Scientist: The target is a DUF7793 domain-containing protein from Arthrobacter.

Target sequence: MELLRPFTMELRNGILSVGWAEGMSVTEADAVAFIEHAEAICRSTCPPMLVELNEMMTLSSRALNHFAKELNIGALALVGPSPVDKTIADHFTVVHNPPYPSRYFPHRNEALTWLTACSTPV

Starting binder: SPLSLKEREKLLEEFLNSPLYKKAEKEAGKNPDVRVLFVIQVVRIIIYGGSPPTEKELDELVNIGKEEGVEAMDARAEKILEEKIAQQ

Backbone model:
């Protein structure tokens, strides 16, 4: 028996690509598990991250604080086509004020372009 | 006829700046998790439902969130949204 994680996460071409399960309500426990999984994949390399929100319903305030304070990434692109997705992304950026660049995009390609620019090699 | 997305976005901006919304948001803000869900659900109701929540609906959401928790609040918000969608 295998347990289904509420997200997918894969490092591809130097970008940590994430898709939340459709319609998630993200708990503090989900955030802790997410951060642990990201650390296991990235091992302190701090890659940029792309997150597809996939009709996310809500997140706990404590979950958002964990992401802002404990997620070790170089930049965050939050992707979703609706103003609801923008509201979620803007709330995280403005209220929780993460130490990494965090930006909303309606579409994946725009996010990838921005993340690639954030990752420009020295 | 139902409002376009652009018209709903304008309605949303106007509603979020209204005294009605600001009063409810201030009350919701006493609990950070209630505040997060409150903002998300108001936006969902207007964008997907096509009309803003009434004062009664706003007060109900805030009170349920404070008294029963965010899962109960989310369930009530979904019912409000379903009702708004059915009215389109």

All structures and binding changes here are computed predictions, not measurements.

In the first trial, does the binder swap I47->R give tighter binding than the start?

Colleague: No, predicted binding is far weaker. Binder I47, in helix 3, rests against target P83, and with arginine there the binder cannot be placed reliably. A long, charged side chain probably suits that nonpolar proline ring poorly.

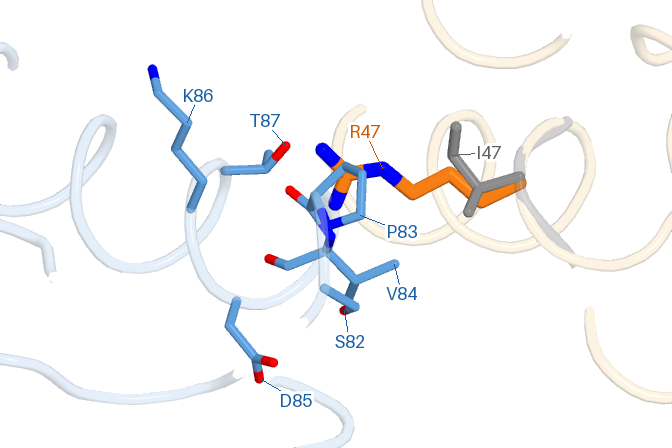
I47->R laid onto the earlier pose, with the old side chain gray, the new one orange and target residues S82 through T87 blue. Dashes in these pictures mark polar contacts in a single prediction; only those that persist from model to model count as bonds in the text.

Scientist: Is E9->Q/I40->Y worse at binding than the running best, still the start?

Colleague: Yes, it is predicted to be far worse. Binder E9, in helix 1, touches target P83, while binder I40, in helix 3, lies against target T58 and I88. The variant has no dependable bound arrangement. Tyrosine may be too bulky there, but the two swaps' effects cannot be separated.

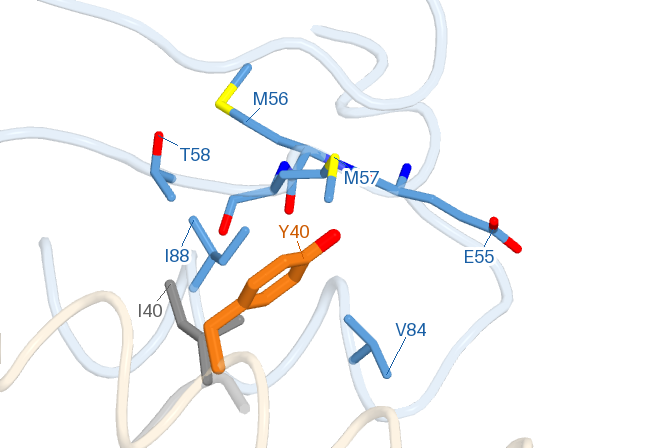
I40->Y, with target residues including M57, T58, V84 and I88.

Scientist: I'm worried E9->V might wreck binding. Should I be?

Colleague: Yes, binding is predicted to worsen sharply. Glutamate's contact with target P83 gives way to an uncertain placement of the whole binder. Valine removes a negative charge and is less favorable in a helix, and either might contribute.

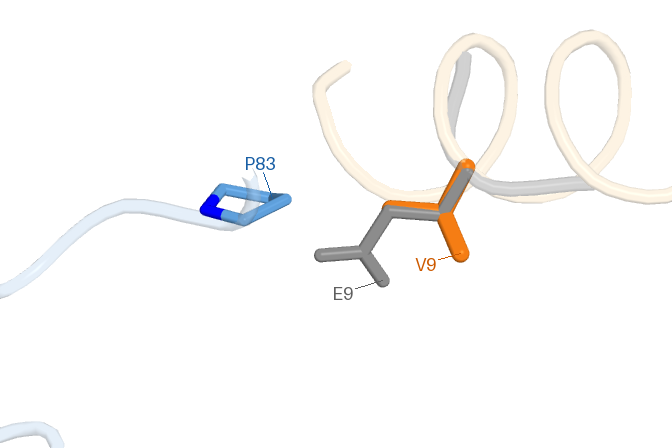
E9->V laid onto the earlier pose, beside target P83.

Scientist: Does L37->N bind the target more tightly than the running best?

Colleague: Yes, modelled binding is tighter, so it becomes the running best. Like leucine, this helix 3 asparagine touches target T58, but it also hydrogen-bonds to the backbone of target L59. An amide plausibly suits a loop with backbone groups available for pairing. Binder V36 and I40 also gain contact with target L59, and binder V39 with target T87.

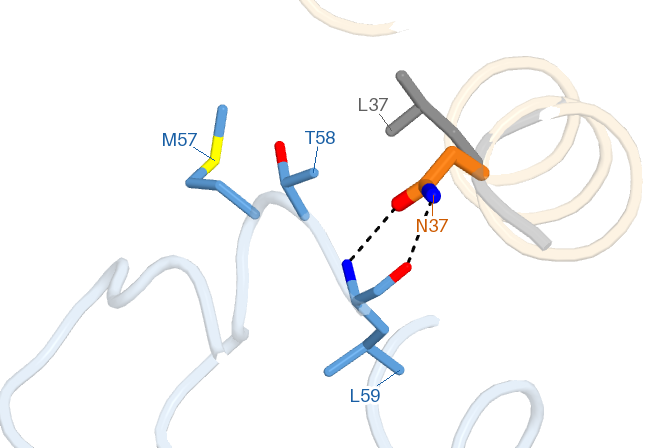
L37->N beside target M57, T58 and L59.

Scientist: With N37 carried forward, is E25->M worse than the running best?

Colleague: Yes, it is computed to bind worse. Neither residue at this helix 2 position keeps a contact with the target, so the contacts don't explain the loss.

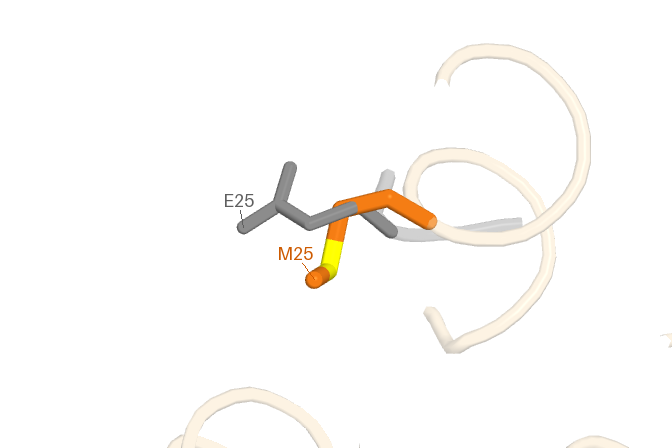
E25->M, with no target residue near enough to draw.

Scientist: Should I worry that R35->I might spoil binding?

Colleague: No, it is predicted to leave binding about the same. Binder R35, in helix 3, only grazes target V95, and isoleucine makes no lasting contact, so there seems little to lose. Binder R44 also leaves target V84 without evident cost. The swap is not kept.

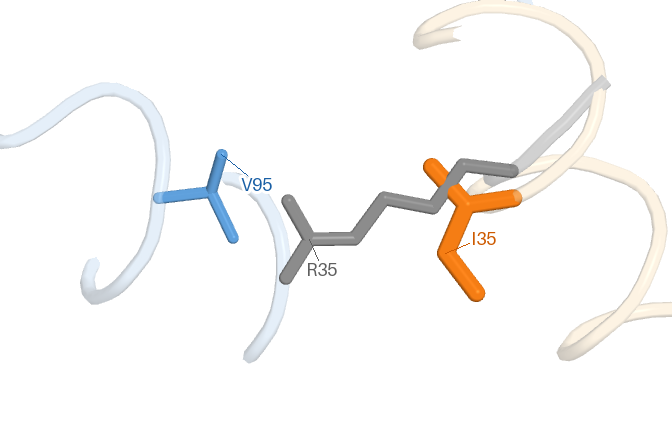
R35->I near target V95.

Scientist: Does E9->L/Y48->R bind more tightly than the running best?

Colleague: No, predicted binding is weaker. Leucine preserves the contact with target P83. Binder Y48, in helix 3, hydrogen-bonds to target E55 and S82 and lies against target E55 and V84, whereas arginine offers only a salt bridge to that glutamate. A charge pair may not replace both ring and hydroxyl, though either swap could cause the loss.

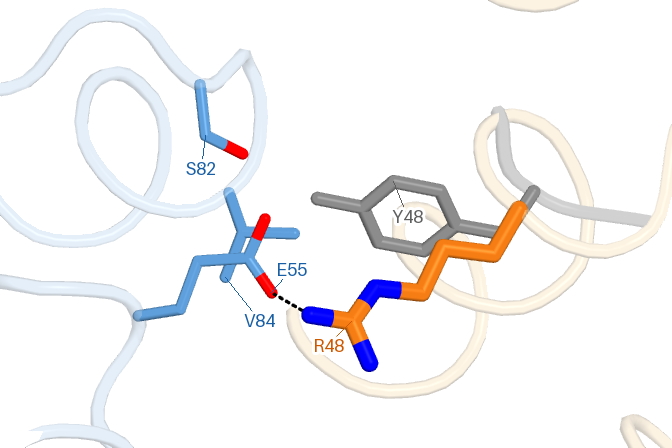
Y48->R with target E55, S82 and V84.

Scientist: Is P32->S worse at binding than the running best?

Colleague: Yes, far worse in the prediction. Binder P32, in helix 3, just brushes target S61, and serine has no stable contact. Elsewhere, binder V36 separates from target L59, binder V39 leaves target T87, and binder D74 loses its hydrogen bond to target T58. Proline's rigidity may help position the helix.

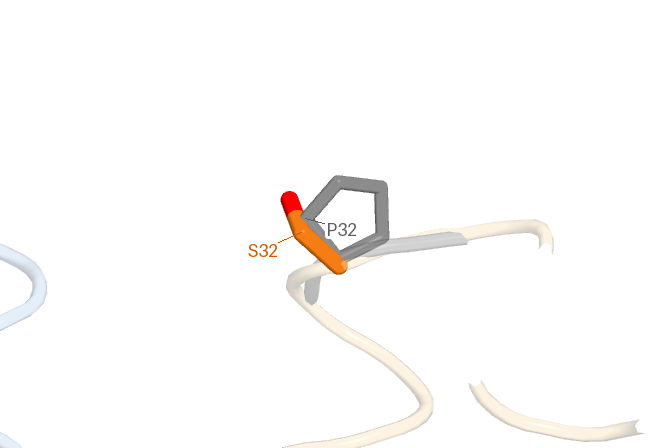
P32->S, with the old binder laid onto the new pose and no target residue close enough to show.

Scientist: I'm worried E9->K might hurt binding. Should I be?

Colleague: Yes, binding is expected to weaken. Lysine still touches target P83, but binder V43 loses that proline and binder V39 loses target T87. Touching the proline is apparently not enough, and glutamate's negative charge may matter, although it has no salt bridge to the target.

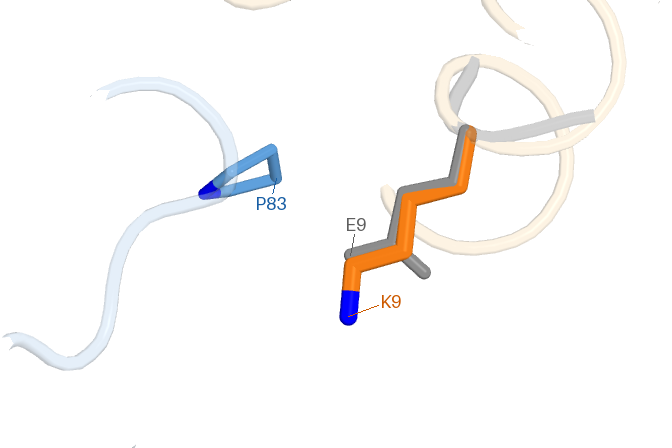
E9->K beside target P83.

Scientist: Does D74->Q bind more tightly than the running best?

Colleague: Yes, it is predicted to bind far more tightly, and it joins N37 in the running best. Binder D74, in helix 5, hydrogen-bonds to target T58, while glutamine lies against target M57 and T58. Binder Q41 gains a hydrogen bond to the backbone of target M57, though binder V36 loses target L59. A longer, neutral side chain may settle against this loop more easily than a carboxylate, which is costly to shield from water.

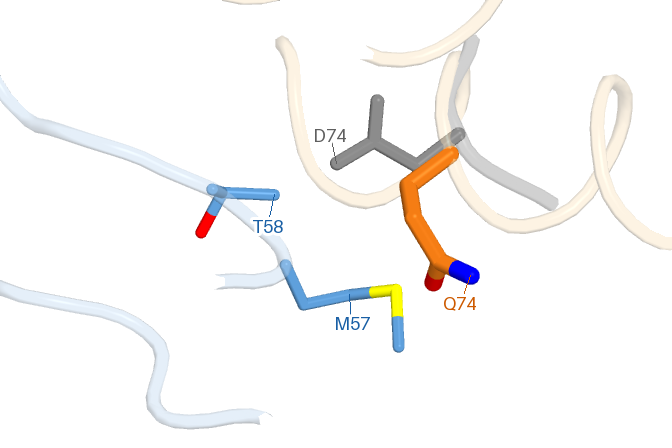
D74->Q with target M57 and T58.

Scientist: Is Q41->M/V43->A worse than that running best?

Colleague: No, modelled binding is better, and both helix 3 swaps carry forward. Methionine gives up the backbone hydrogen bond to target M57 and only skims target T58. Binder V43 touches target P83, V84 and T87, of which alanine keeps only T87.

Meanwhile, binder L5, R35 and V36 gain contact with target P83, H91 and L59, respectively, and binder Y48 stops resting against target E55. The smaller alanine may let the binder seat better, but neither swap can be credited alone.

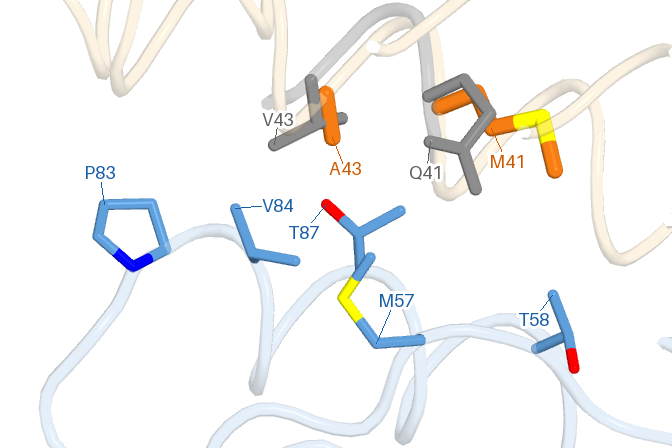
Q41->M/V43->A with target M57, T58, P83, V84 and T87.

Scientist: Should I be worried about R35->Y?

Colleague: No, predicted binding hardly moves, and the running best stands. Binder R35 now lies against target H91 and V95, as does tyrosine, so a ring seems to add little. Binder V36 gains target L64, while binder V39 loses target T87.

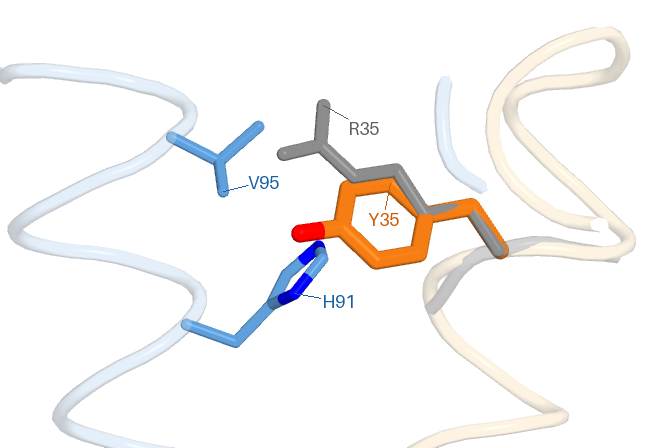
R35->Y beside target H91 and V95.

Scientist: Does D33->H/V36->Y bind more tightly than the running best?

Colleague: No, computed binding is far weaker. In helix 3, binder D33 hydrogen-bonds to the backbone of target S61. Histidine keeps that bond, adds another to the backbone of target L59 and touches target S60. Tyrosine retains valine's contacts with target L59 and H91, reaches target L64 and F92, and hydrogen-bonds to the backbone of target I88.

Binder V39 gains target H91, but binder R35 loses target H91 and V95, and binder I40 loses target L59. The added bulk may displace neighbors, though either swap could be responsible.

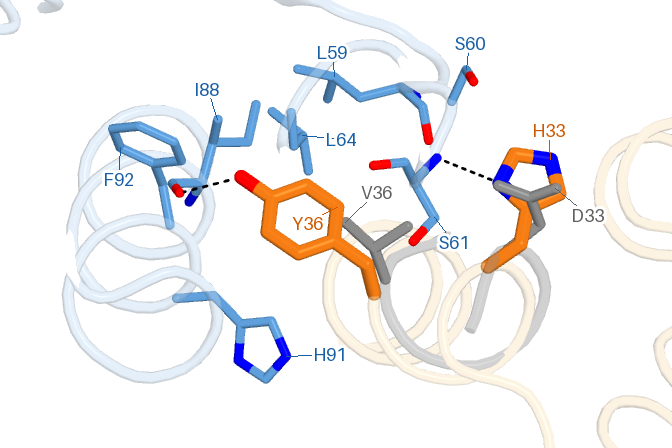
D33->H/V36->Y with target L59, S60, S61, L64, I88, H91 and F92.

Scientist: Is R35->W worse than the running best?

Colleague: No, it is predicted to be about equivalent, so arginine stays. Tryptophan touches the same target residues, H91 and V95. Again binder V36 picks up target L64 and binder V39 loses target T87. The position appears tolerant of quite different side chains.

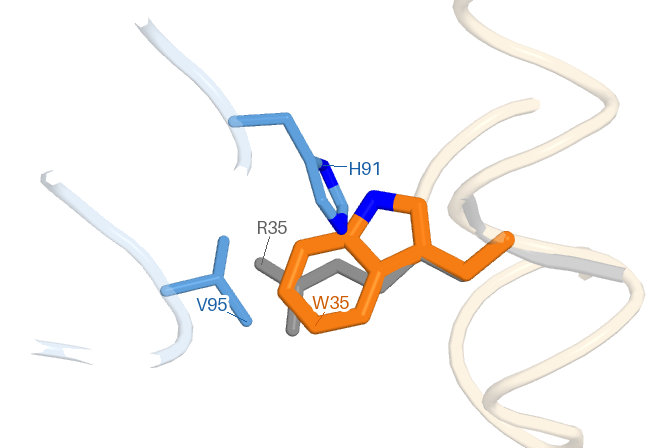
R35->W beside target H91 and V95.

Scientist: I'm worried A43->L might wreck binding. Should I be?

Colleague: Yes, binding is predicted to worsen greatly. Leucine adds target P83 and V84 to alanine's contact with target T87, and binder Q74 gains target M57. However, binder L5 loses target P83, and binder R35 loses target H91 and V95. A large side chain here probably props the binder's helix away from the target's.

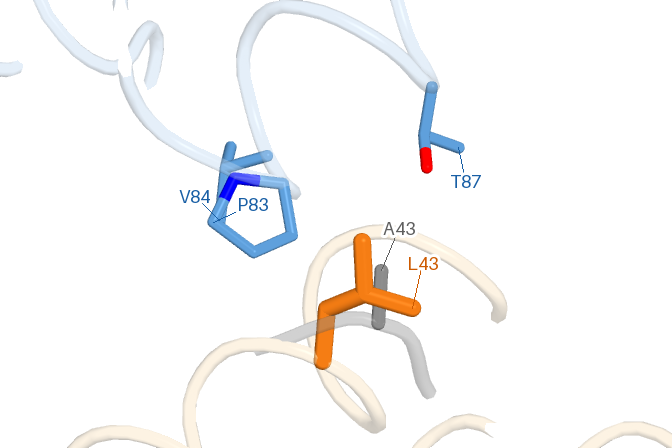
A43->L with target P83, V84 and T87.

Scientist: Does D33->E bind more tightly than the running best?

Colleague: No, predicted binding is essentially unchanged, and aspartate stays. Glutamate keeps the backbone hydrogen bond to target S61, touches target S60 and S61, and adds hydrogen bonds to target S60 and the backbone of target R62. It also forms a salt bridge with that arginine, and binder V36 gains target S61. The new polar bonds may only repay the cost of displacing water and ordering a longer side chain.

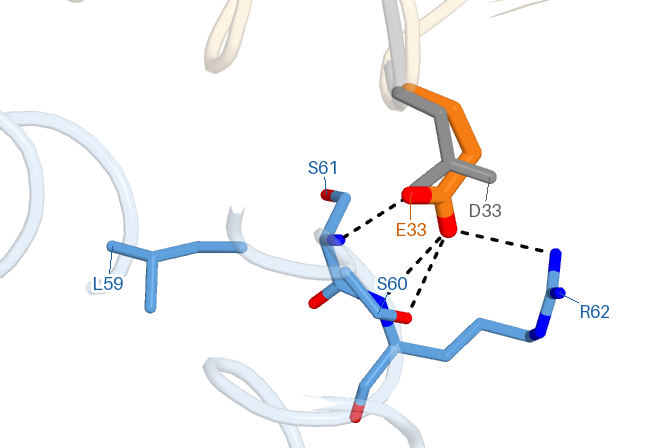
D33->E with target L59, S60, S61 and R62.

Scientist: Which design is best overall?

Colleague: The one carrying L37->N/Q41->M/V43->A/D74->Q, which has a confidently modelled interface and is predicted to bind far better than the start.

Its sequence: SPLSLKEREKLLEEFLNSPLYKKAEKEAGKNPDVRVNFVIMVARIIIYGGSPPTEKELDELVNIGKEEGVEAMQARAEKILEEKIAQQ

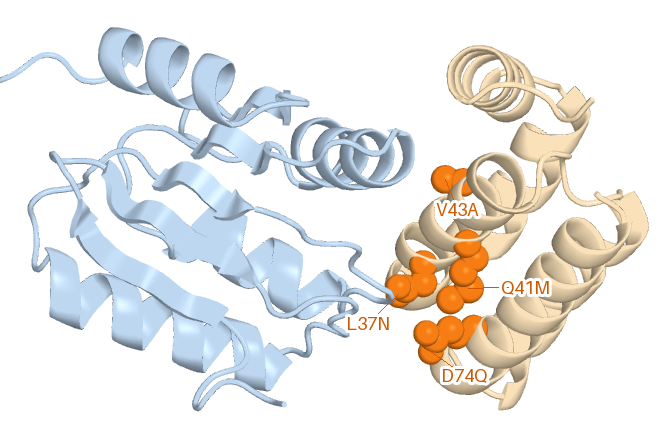
The whole final complex, with the target pale blue, the binder pale orange and side chains that differ from the start as orange spheres.

Scientist: So what does this target want from a binder?

Colleague: The predictions favor an interface carried by helix 3, with polar groups toward the target's loops. Binder D33 and N37 hydrogen-bond to the backbone of target S61 and L59, binder R44 pairs with target E55, and binder Y48 bonds to target E55 and S82. From helix 5, neutral Q74 is preferred to aspartate beside target T58.

Nonpolar binder V36, V39, I40, A43 and I47 cover the target's helical surface from P83 to H91. Binder position 43 favors small alanine over leucine, though its gain over valine comes paired with M41. Binder position 35 tolerates variety, and position 33 accepts either acid.

The predictions argue against replacing binder E9, E25 or P32, or putting arginine at 47. Tyrosine at 36 or 40 and arginine at 48 are also suspect, though each appears only in a paired swap. Above all, they disfavor bulk that gains contacts at its neighbors' expense.